# Mutating a minibinder against Ribonuclease 3

The target is Ribonuclease 3 from Okeania sp. SIO2C9.

Target sequence: MREQLNELLEKISFQDASLLQLALIHRTYLYENPTEVSVDNNRLEFLGDALLNFLSGEYLYRKYQKMTEGEMTQKRSSLVDNQQLAKFTIDLNLGQFILLSKGEESQGGRENNSLLSDAFEAIIGAYYIDYGIEAVRNFLVPIFA

Starting binder sequence: QSLEEIIKELKKELKELLKKAEKADSKEDYWKELAKLIAIAFALIIAKAALKREEKKEEKEEEEQ

Folding the sequences together gives this model.
């Protein structure tokens, strides 16, 4: 476990920090700061959602030879539903780094599960752009297990 | 080195990187430090998940005795 963790650390730090910044741009921040940023994280979120559904399904298929499709559907939902993804964002302490409008922040946006879940998906999308599918698989599998 | 010791070390590194990001002199340096911080945060989550699995295995083995 320790040596696997060290190898992972060498490969999961963003090589392009601008991808991390992009993943943390909520749409309300773009609306308030259109001269500072030109895009929000929604396209990365879209990509990350697809990756999480694929990689969680792949993980379950490979790991559990006797699990039925119905059981796989239920388990996948628990691995990648909004509540679980928001929990990852909270456990990573990433909520404080999301770029929000002042209005969204004052309304409790940093504690909103949907917003936190979207940020996690966007980060996964950004890691994919930076490192490719195998790197993303290698760090997600320990989290799914 | 135990998972508990690894978790303690990762928490310490996380705090140090947070301080560096808060003291960054440029936006570029801020995002570079934040990228390192997020990598440590991922490692911390993985280590905590592994610790929970070890504790559940120990509880199950005690019940089967």
């Amino acid at each position: 476990m320790r040596e696997q963790l060290n190898e992972l650390l060498e490969k999961i730090s963003f090589q392009d920090a601008s991808l991390l910044q992009l993943a943390l741009i909520h749409r309300t921040y773009l609306y308030e700061n259109p001269t500072e940023v030109s895009v929000d994280n929604n396209r990365l979120e879209f990509l990350g959602d697809a990756l999480l559904n694929f990689l969680s399904g792949e993980y379950l298929y490979r790991k559990y030879q006797k699990m039925t499709e119905g059981e796989m559907t239920q388990k996948r939902s628990s691995l990648v539903d909004n509540q679980q993804l928001a929990k990852f964002t909270i456990d990573l302490n990433l909520g404080q780094f999301i770029l929000l409008s002042k209005g969204e922040e004052s309304q409790g946006g940093r504690e909103n599960n949907s917003l936190l879940s979207d940020a996690f998906e966007a980060i996964i999308g950004a890691y994919y752009i930076d490192y490719g599918i195998e790197a993303v698989r290698n760090f997600l599998v320990p989290i799914f297990a | 080195q135990s998972l508990e010791e690894i978790i303690k070390e990762l928490k310490k590194e996380l705090k140090e990187l947070l301080k560096k990001a808060e003291k960054a002199d440029s936006k570029e340096d801020y995002w570079k430090e934040l990228a390192k911080l997020i990598a440590i945060a991922f490692a911390l989550i993985i280590a905590k998940a592994a610790l929970k699995r070890e504790e559940k295995k120990e509880e199950k083995e005690e019940e089967e005795q």

All structures and binding outcomes here are computed predictions, not measurements.

## I6K + K27S

With I6K + K27S, predicted binding falls far below that of the template, the best design so far and here the starting binder. In the template, I6 on the first helix rests against target R2, while K27 on the second has no stable partner. The mutant cannot be placed reliably, so the cause is unclear.

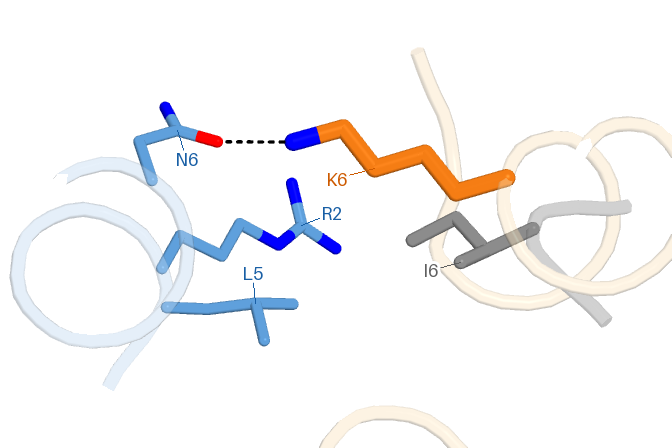
I6K beside target R2, L5 and N6, with the old side chain gray, the new one orange and target residues blue. The close-ups each come from a single predicted structure, whose polar contacts are dashed; the discussion ignores those that don't recur across predictions.

## W31T + I40F

Once W31T + I40F is made, binding is expected to drop sharply. On the second helix, binder W31 covers target L20, Q21, L24 and L99, and I40 meets target L9. No dependable pose emerges. Threonine is probably too small to replace the tryptophan ring, although neither mutation is tested alone.

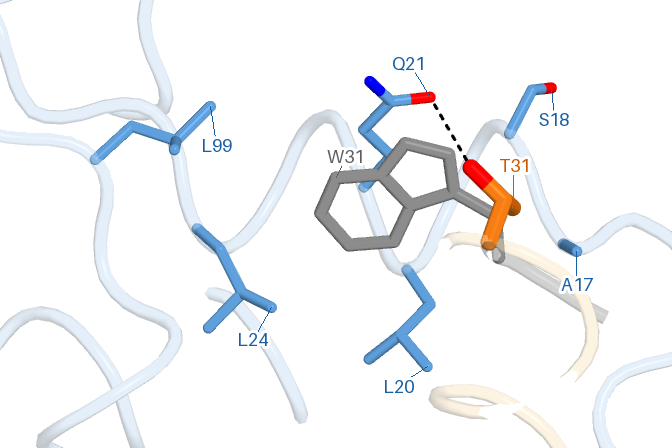
W31T with target L20, Q21, L24 and L99.

## L18I + K36L

Swapping in L18I + K36L leaves a weaker predicted binder. Binder I18, on the first helix, keeps target F97 and adds N93, while position 36 trades a brush with target S13 for packing against L9. Binder A35 and I38 gain contacts, but I6, A43 and R53 lose theirs, which may outweigh the gains.

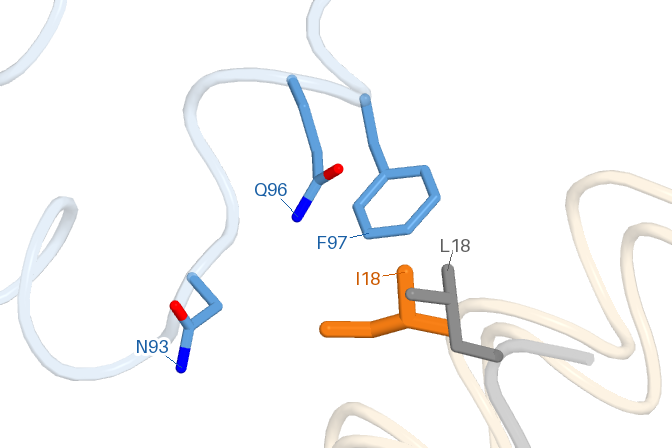
L18I with target N93, Q96 and F97.

## L3N + I45Y

Introducing L3N + I45Y greatly lowers predicted affinity. Binder L3 originally lies against target M1, and I45 against target D91 and L92. The mutant's placement is uncertain; polar asparagine may suit the methionine poorly, or the rigid tyrosine ring may crowd its site.

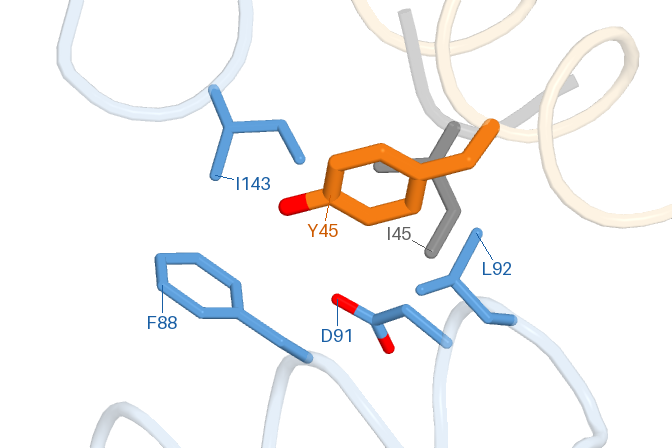
I45Y with target F88, D91, L92 and I143.

## I40L + A43D

For I40L + A43D, the computed trend is steeply downward, with no trustworthy pose. Both original binder residues touch target L9 from the second helix. Leucine is a conservative replacement, so the likelier cause is the charged aspartate pressed against a hydrophobic surface.

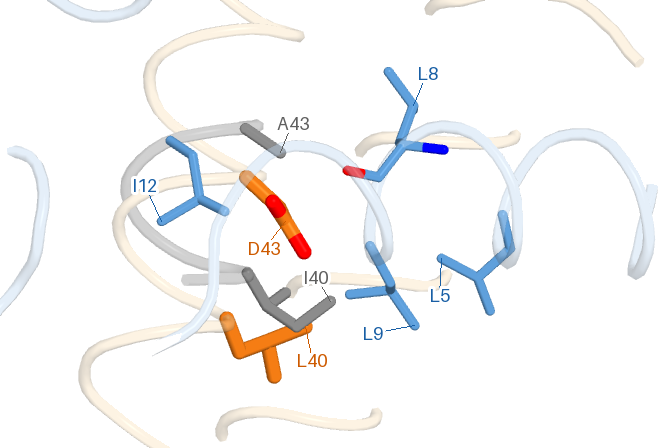
A43D and I40L with target L5, L8, L9 and I12.

## A35M + R53I

The A35M + R53I mutant is expected to bind far less well than the template, and its position is unresolved. Binder A35 grazes target S13, F14 and L20, while R53 hydrogen-bonds to the backbone of target A145. Methionine may simply be too large for the space beside the target loop.

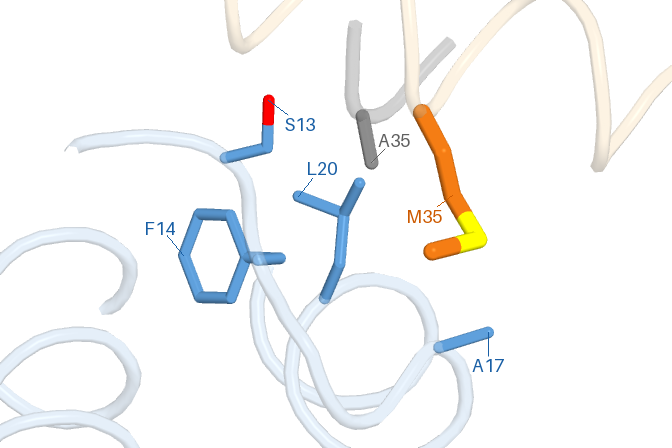
A35M with target S13, F14, A17 and L20.

## I46A + R53Q

Substituting I46A + R53Q gives a much weaker predicted binder without a settled pose. Binder I46 sits among target L5, L8 and P142, and alanine would plausibly leave this hydrophobic hollow underfilled. The accompanying loss of the arginine beside target A145 cannot be assessed separately.

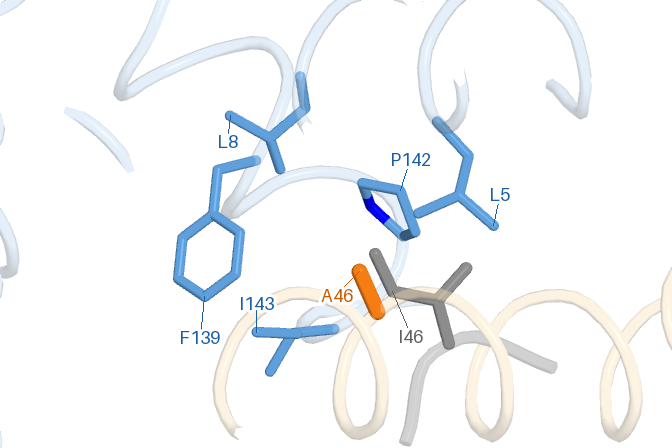
I46A with target L5, L8, F139 and P142.

## L10F + L34T

Introducing L10F + L34T cuts predicted affinity severely, and the complex is no longer modelled with confidence. Binder L10 only skims target L5, whereas L34 lies against target L20 and F97. Smaller, polar threonine may cover that greasy patch poorly, though the added bulk at position 10 could also matter.

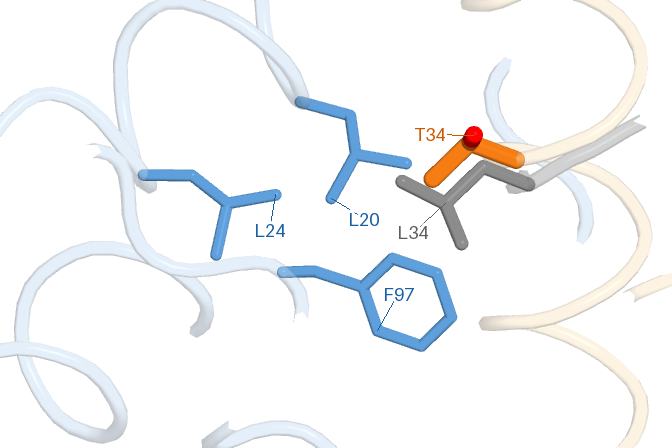
L34T with target L20, L24 and F97.

## K27F + I38F

Under K27F + I38F, predicted binding is about level, and the template stays. Binder position 27 still has no stable partner. F38 exchanges target L20 and L94 for F14, L92, Y127 and F139. The binder's N-terminal region gains contacts, but its W31 and L34 lose target L20 and its I6 loses R2, so the changes may cancel.

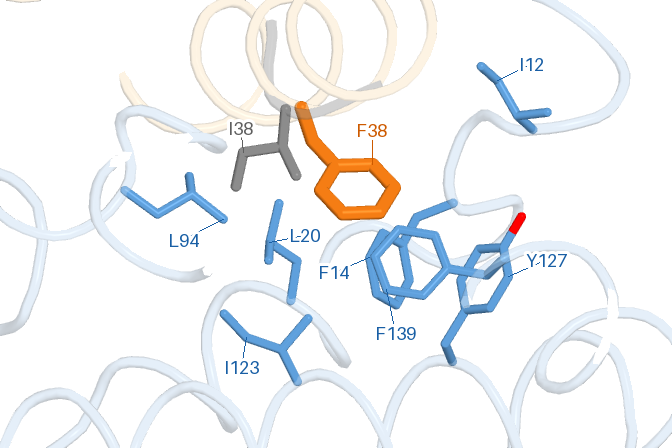
I38F with target F14, L20, L94, Y127 and F139.

## I45M + R53I

With I45M + R53I in place, binding is expected to increase, and this mutant becomes the template. Binder position 45 moves from target D91 and L92 to the wholly hydrophobic F88, L92 and I143, which flexible methionine may reach more easily. I53 gives up the hydrogen bond to target A145 and finds no lasting partner. That bond thus appears dispensable, pointing to A35M in the earlier A35M + R53I loss.

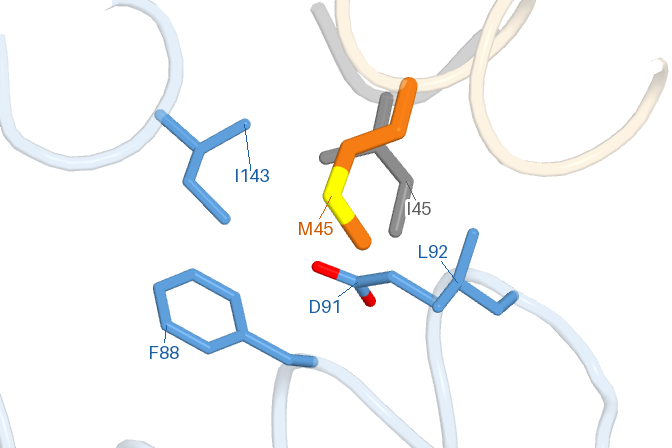
I45M with target F88, D91, L92 and I143.

## I38V + I46V

Swapping in I38V + I46V yields a stronger predicted binder, and both mutations are carried forward. Binder V38 keeps target L20 and L94 and adds F14; V46 keeps target L8, F139 and P142 and adds L5. Binder A35 and M45 gain target A17 and F139 respectively, though I40 and F42 each lose some packing. Valine may let the helix settle more snugly while retaining the branching that alanine lacks.

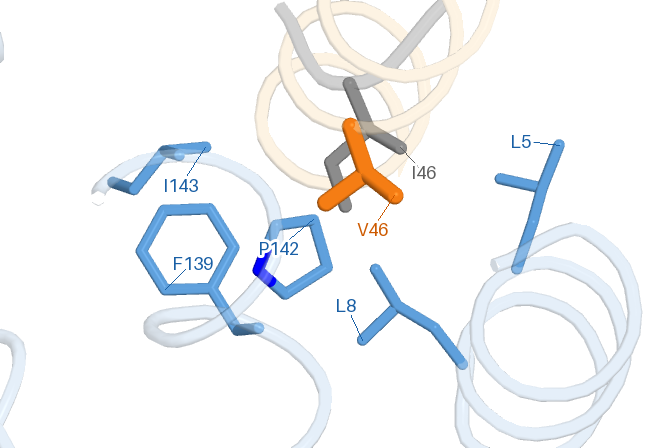
I46V with target L5, L8, F139 and P142.

## I6K + A39G

Introducing I6K + A39G raises predicted affinity and gives the next template. Binder position 6 goes from packing against target L5 to merely brushing L5 and L9. At position 39, packing against target I12 gives way to a hydrogen bond between the two backbones, perhaps because glycine permits a closer approach. Lysine 6 is tolerated here, so its earlier showing may reflect K27S or the different template.

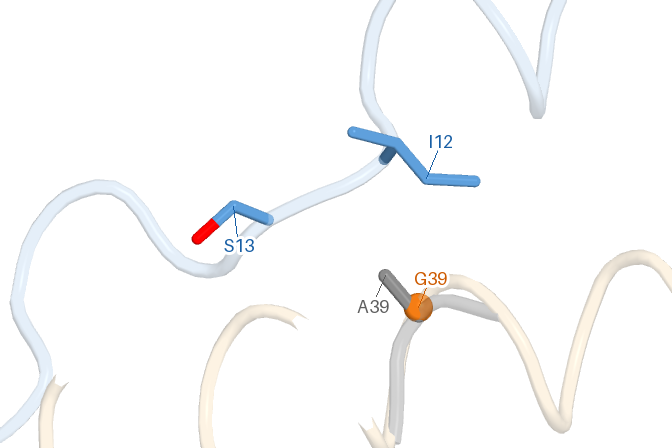
A39G with target I12 and S13.

## Q1M + A41R

For Q1M + A41R, predicted binding heads sharply down. The binder's first residue hardly meets target R2 in either form. A41 only grazes target L92, whereas R41 hydrogen-bonds to its backbone and presses against L92 and N93. Meanwhile binder L18 loses target F97 and V38 loses L94, suggesting that the long arginine disrupts more valuable hydrophobic packing.

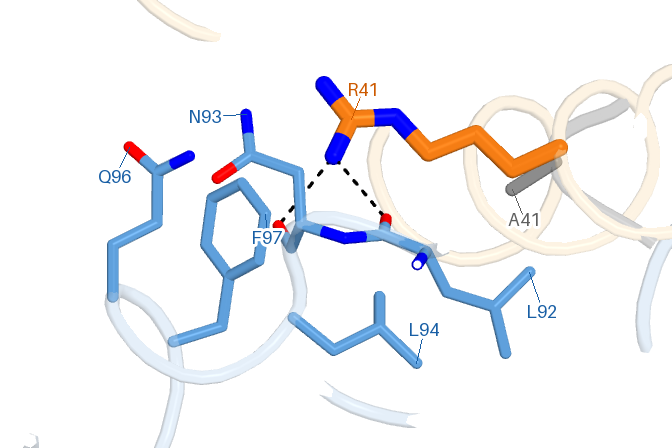
A41R with target L92, N93, L94 and F97.

## F42E + E54K

Once F42E + E54K is made, binding is expected to fall far below the template's, with no reliable pose. Binder F42 nestles among target L92, I123, Y127 and F139, and E54 forms a salt bridge with target R2. Either mutation could be costly: one would bury a charge, and the other would bring like charges together.

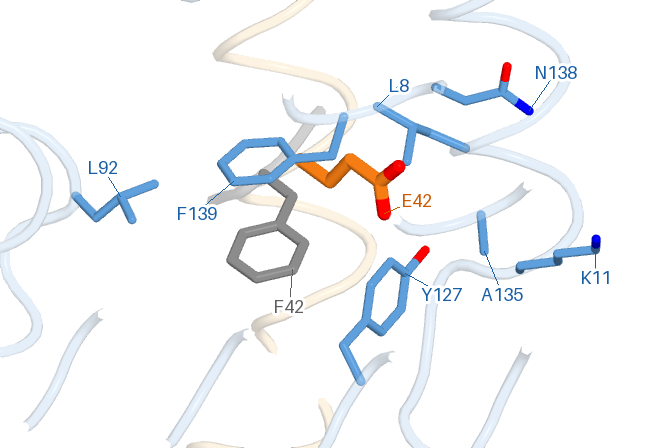
F42E, laid onto the template's pose, with target L92, Y127 and F139.

## L3Y + K6R

Substituting L3Y + K6R on the first helix leaves a weaker predicted binder. Y3 keeps the leucine's contact with target R2, adds a hydrogen bond to its backbone and reaches target L5. Binder R6 skims target L5 and L9, as lysine does, along with N6. These contacts do not explain the decline.

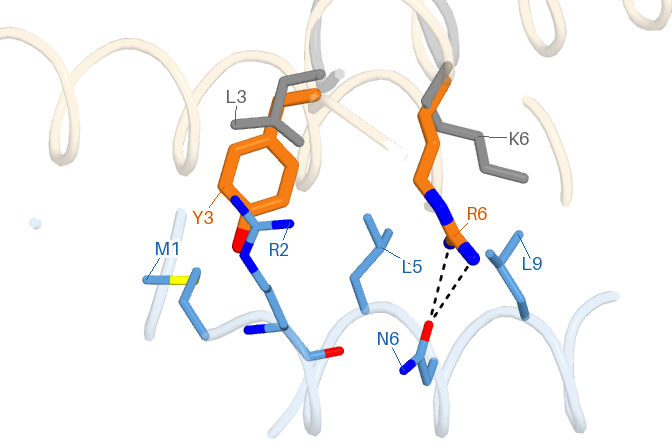
L3Y and K6R with target R2, L5, N6 and L9.

## Q1N + A49I

Introducing Q1N + A49I reduces predicted affinity greatly and leaves the binder's placement in doubt. In the template, Q1 just reaches target R2, and A49 just reaches target P142. Shortening a terminal side chain seems mild, so crowding by isoleucine on the second helix is the more plausible cause.

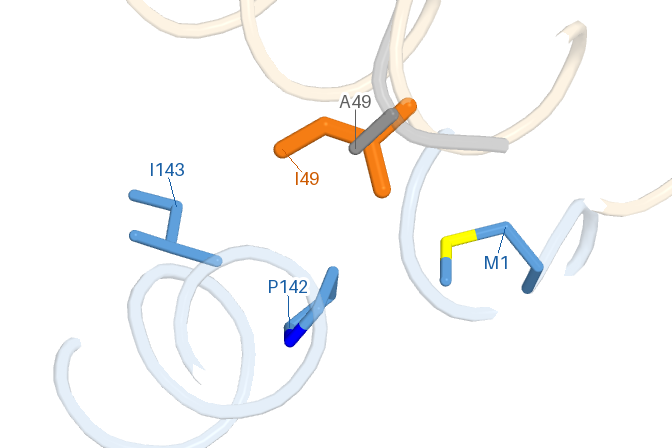
A49I with target M1, P142 and I143.

## F42V + E54S

With F42V + E54S, the predicted direction is strongly downward, and no convincing pose is found. Valine is hydrophobic but probably too short to span target L92, I123, Y127 and F139, while serine cannot form the salt bridge to target R2. Binder positions 42 and 54 again change together, so their contributions remain entangled.

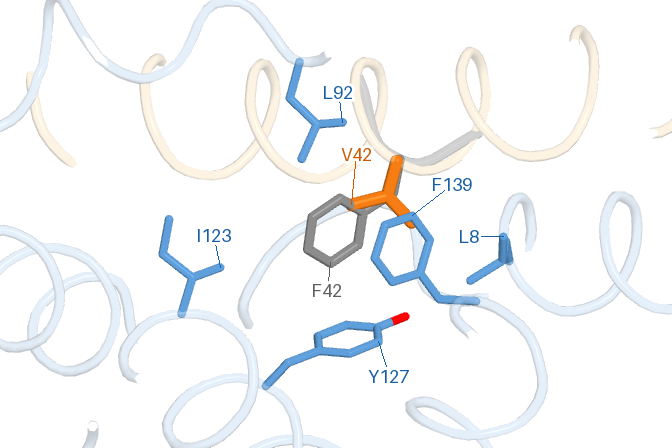
F42V, laid onto the template's pose, with target L92, I123, Y127 and F139.

## I40Y + I53V

The I40Y + I53V mutant is expected to bind better than the template, and replaces it. Binder position 40 lies against target I12 before and after, as position 53 does against target M1, so the contacts leave the gain unexplained. Tolerance of a ring at position 40 does point toward W31T in the earlier W31T + I40F loss.

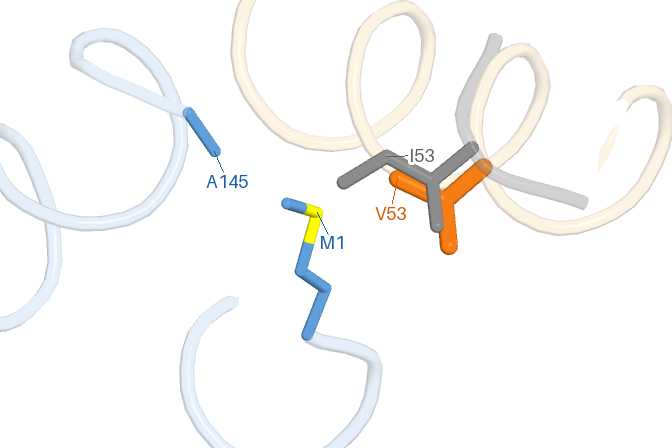
I53V with target M1 and A145.

## The final design

The best design overall carries I6K + I38V + A39G + I40Y + I45M + I46V + R53V. Its interface is modelled with confidence, and it is predicted to bind far better than the starting binder.

Final sequence: QSLEEKIKELKKELKELLKKAEKADSKEDYWKELAKLVGYAFALMVAKAALKVEEKKEEKEEEEQ

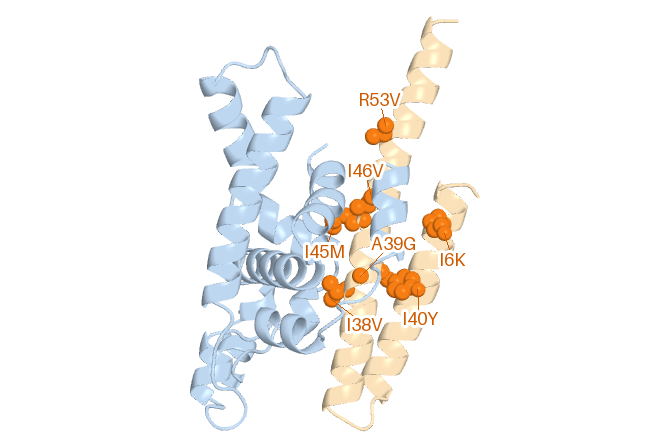
The final complex, with the target pale blue, the binder pale orange and side chains that differ from the start as orange spheres.

## What the target wants from a binder

The predictions favor a largely hydrophobic face on the binder's second helix, although paired mutations make each position's role an inference. Large aromatics suit position 31, over target L20, Q21, L24 and L99, and position 42, among target L92, I123, Y127 and F139. Flexible methionine suits position 45, beside target F88 and I143. Compact valines fit position 38, against target F14, L20 and L94, and position 46, against target L5, L8 and P142. Binder L18, L34 and L37 cover target F97.

Small residues are favored at binder positions 35 and 39, close to the target's I12–F14 loop, and at 41 and 49. At the edges, binder E54 and K27 form salt bridges with target R2 and E36, respectively.

The predictions argue against charges at binder positions 42 and 43, bulk at 35, 41 and 49, and shrinking 31, 34 or 42, or reducing 46 to alanine. They also disfavor gaining a hydrogen bond at the expense of hydrophobic packing.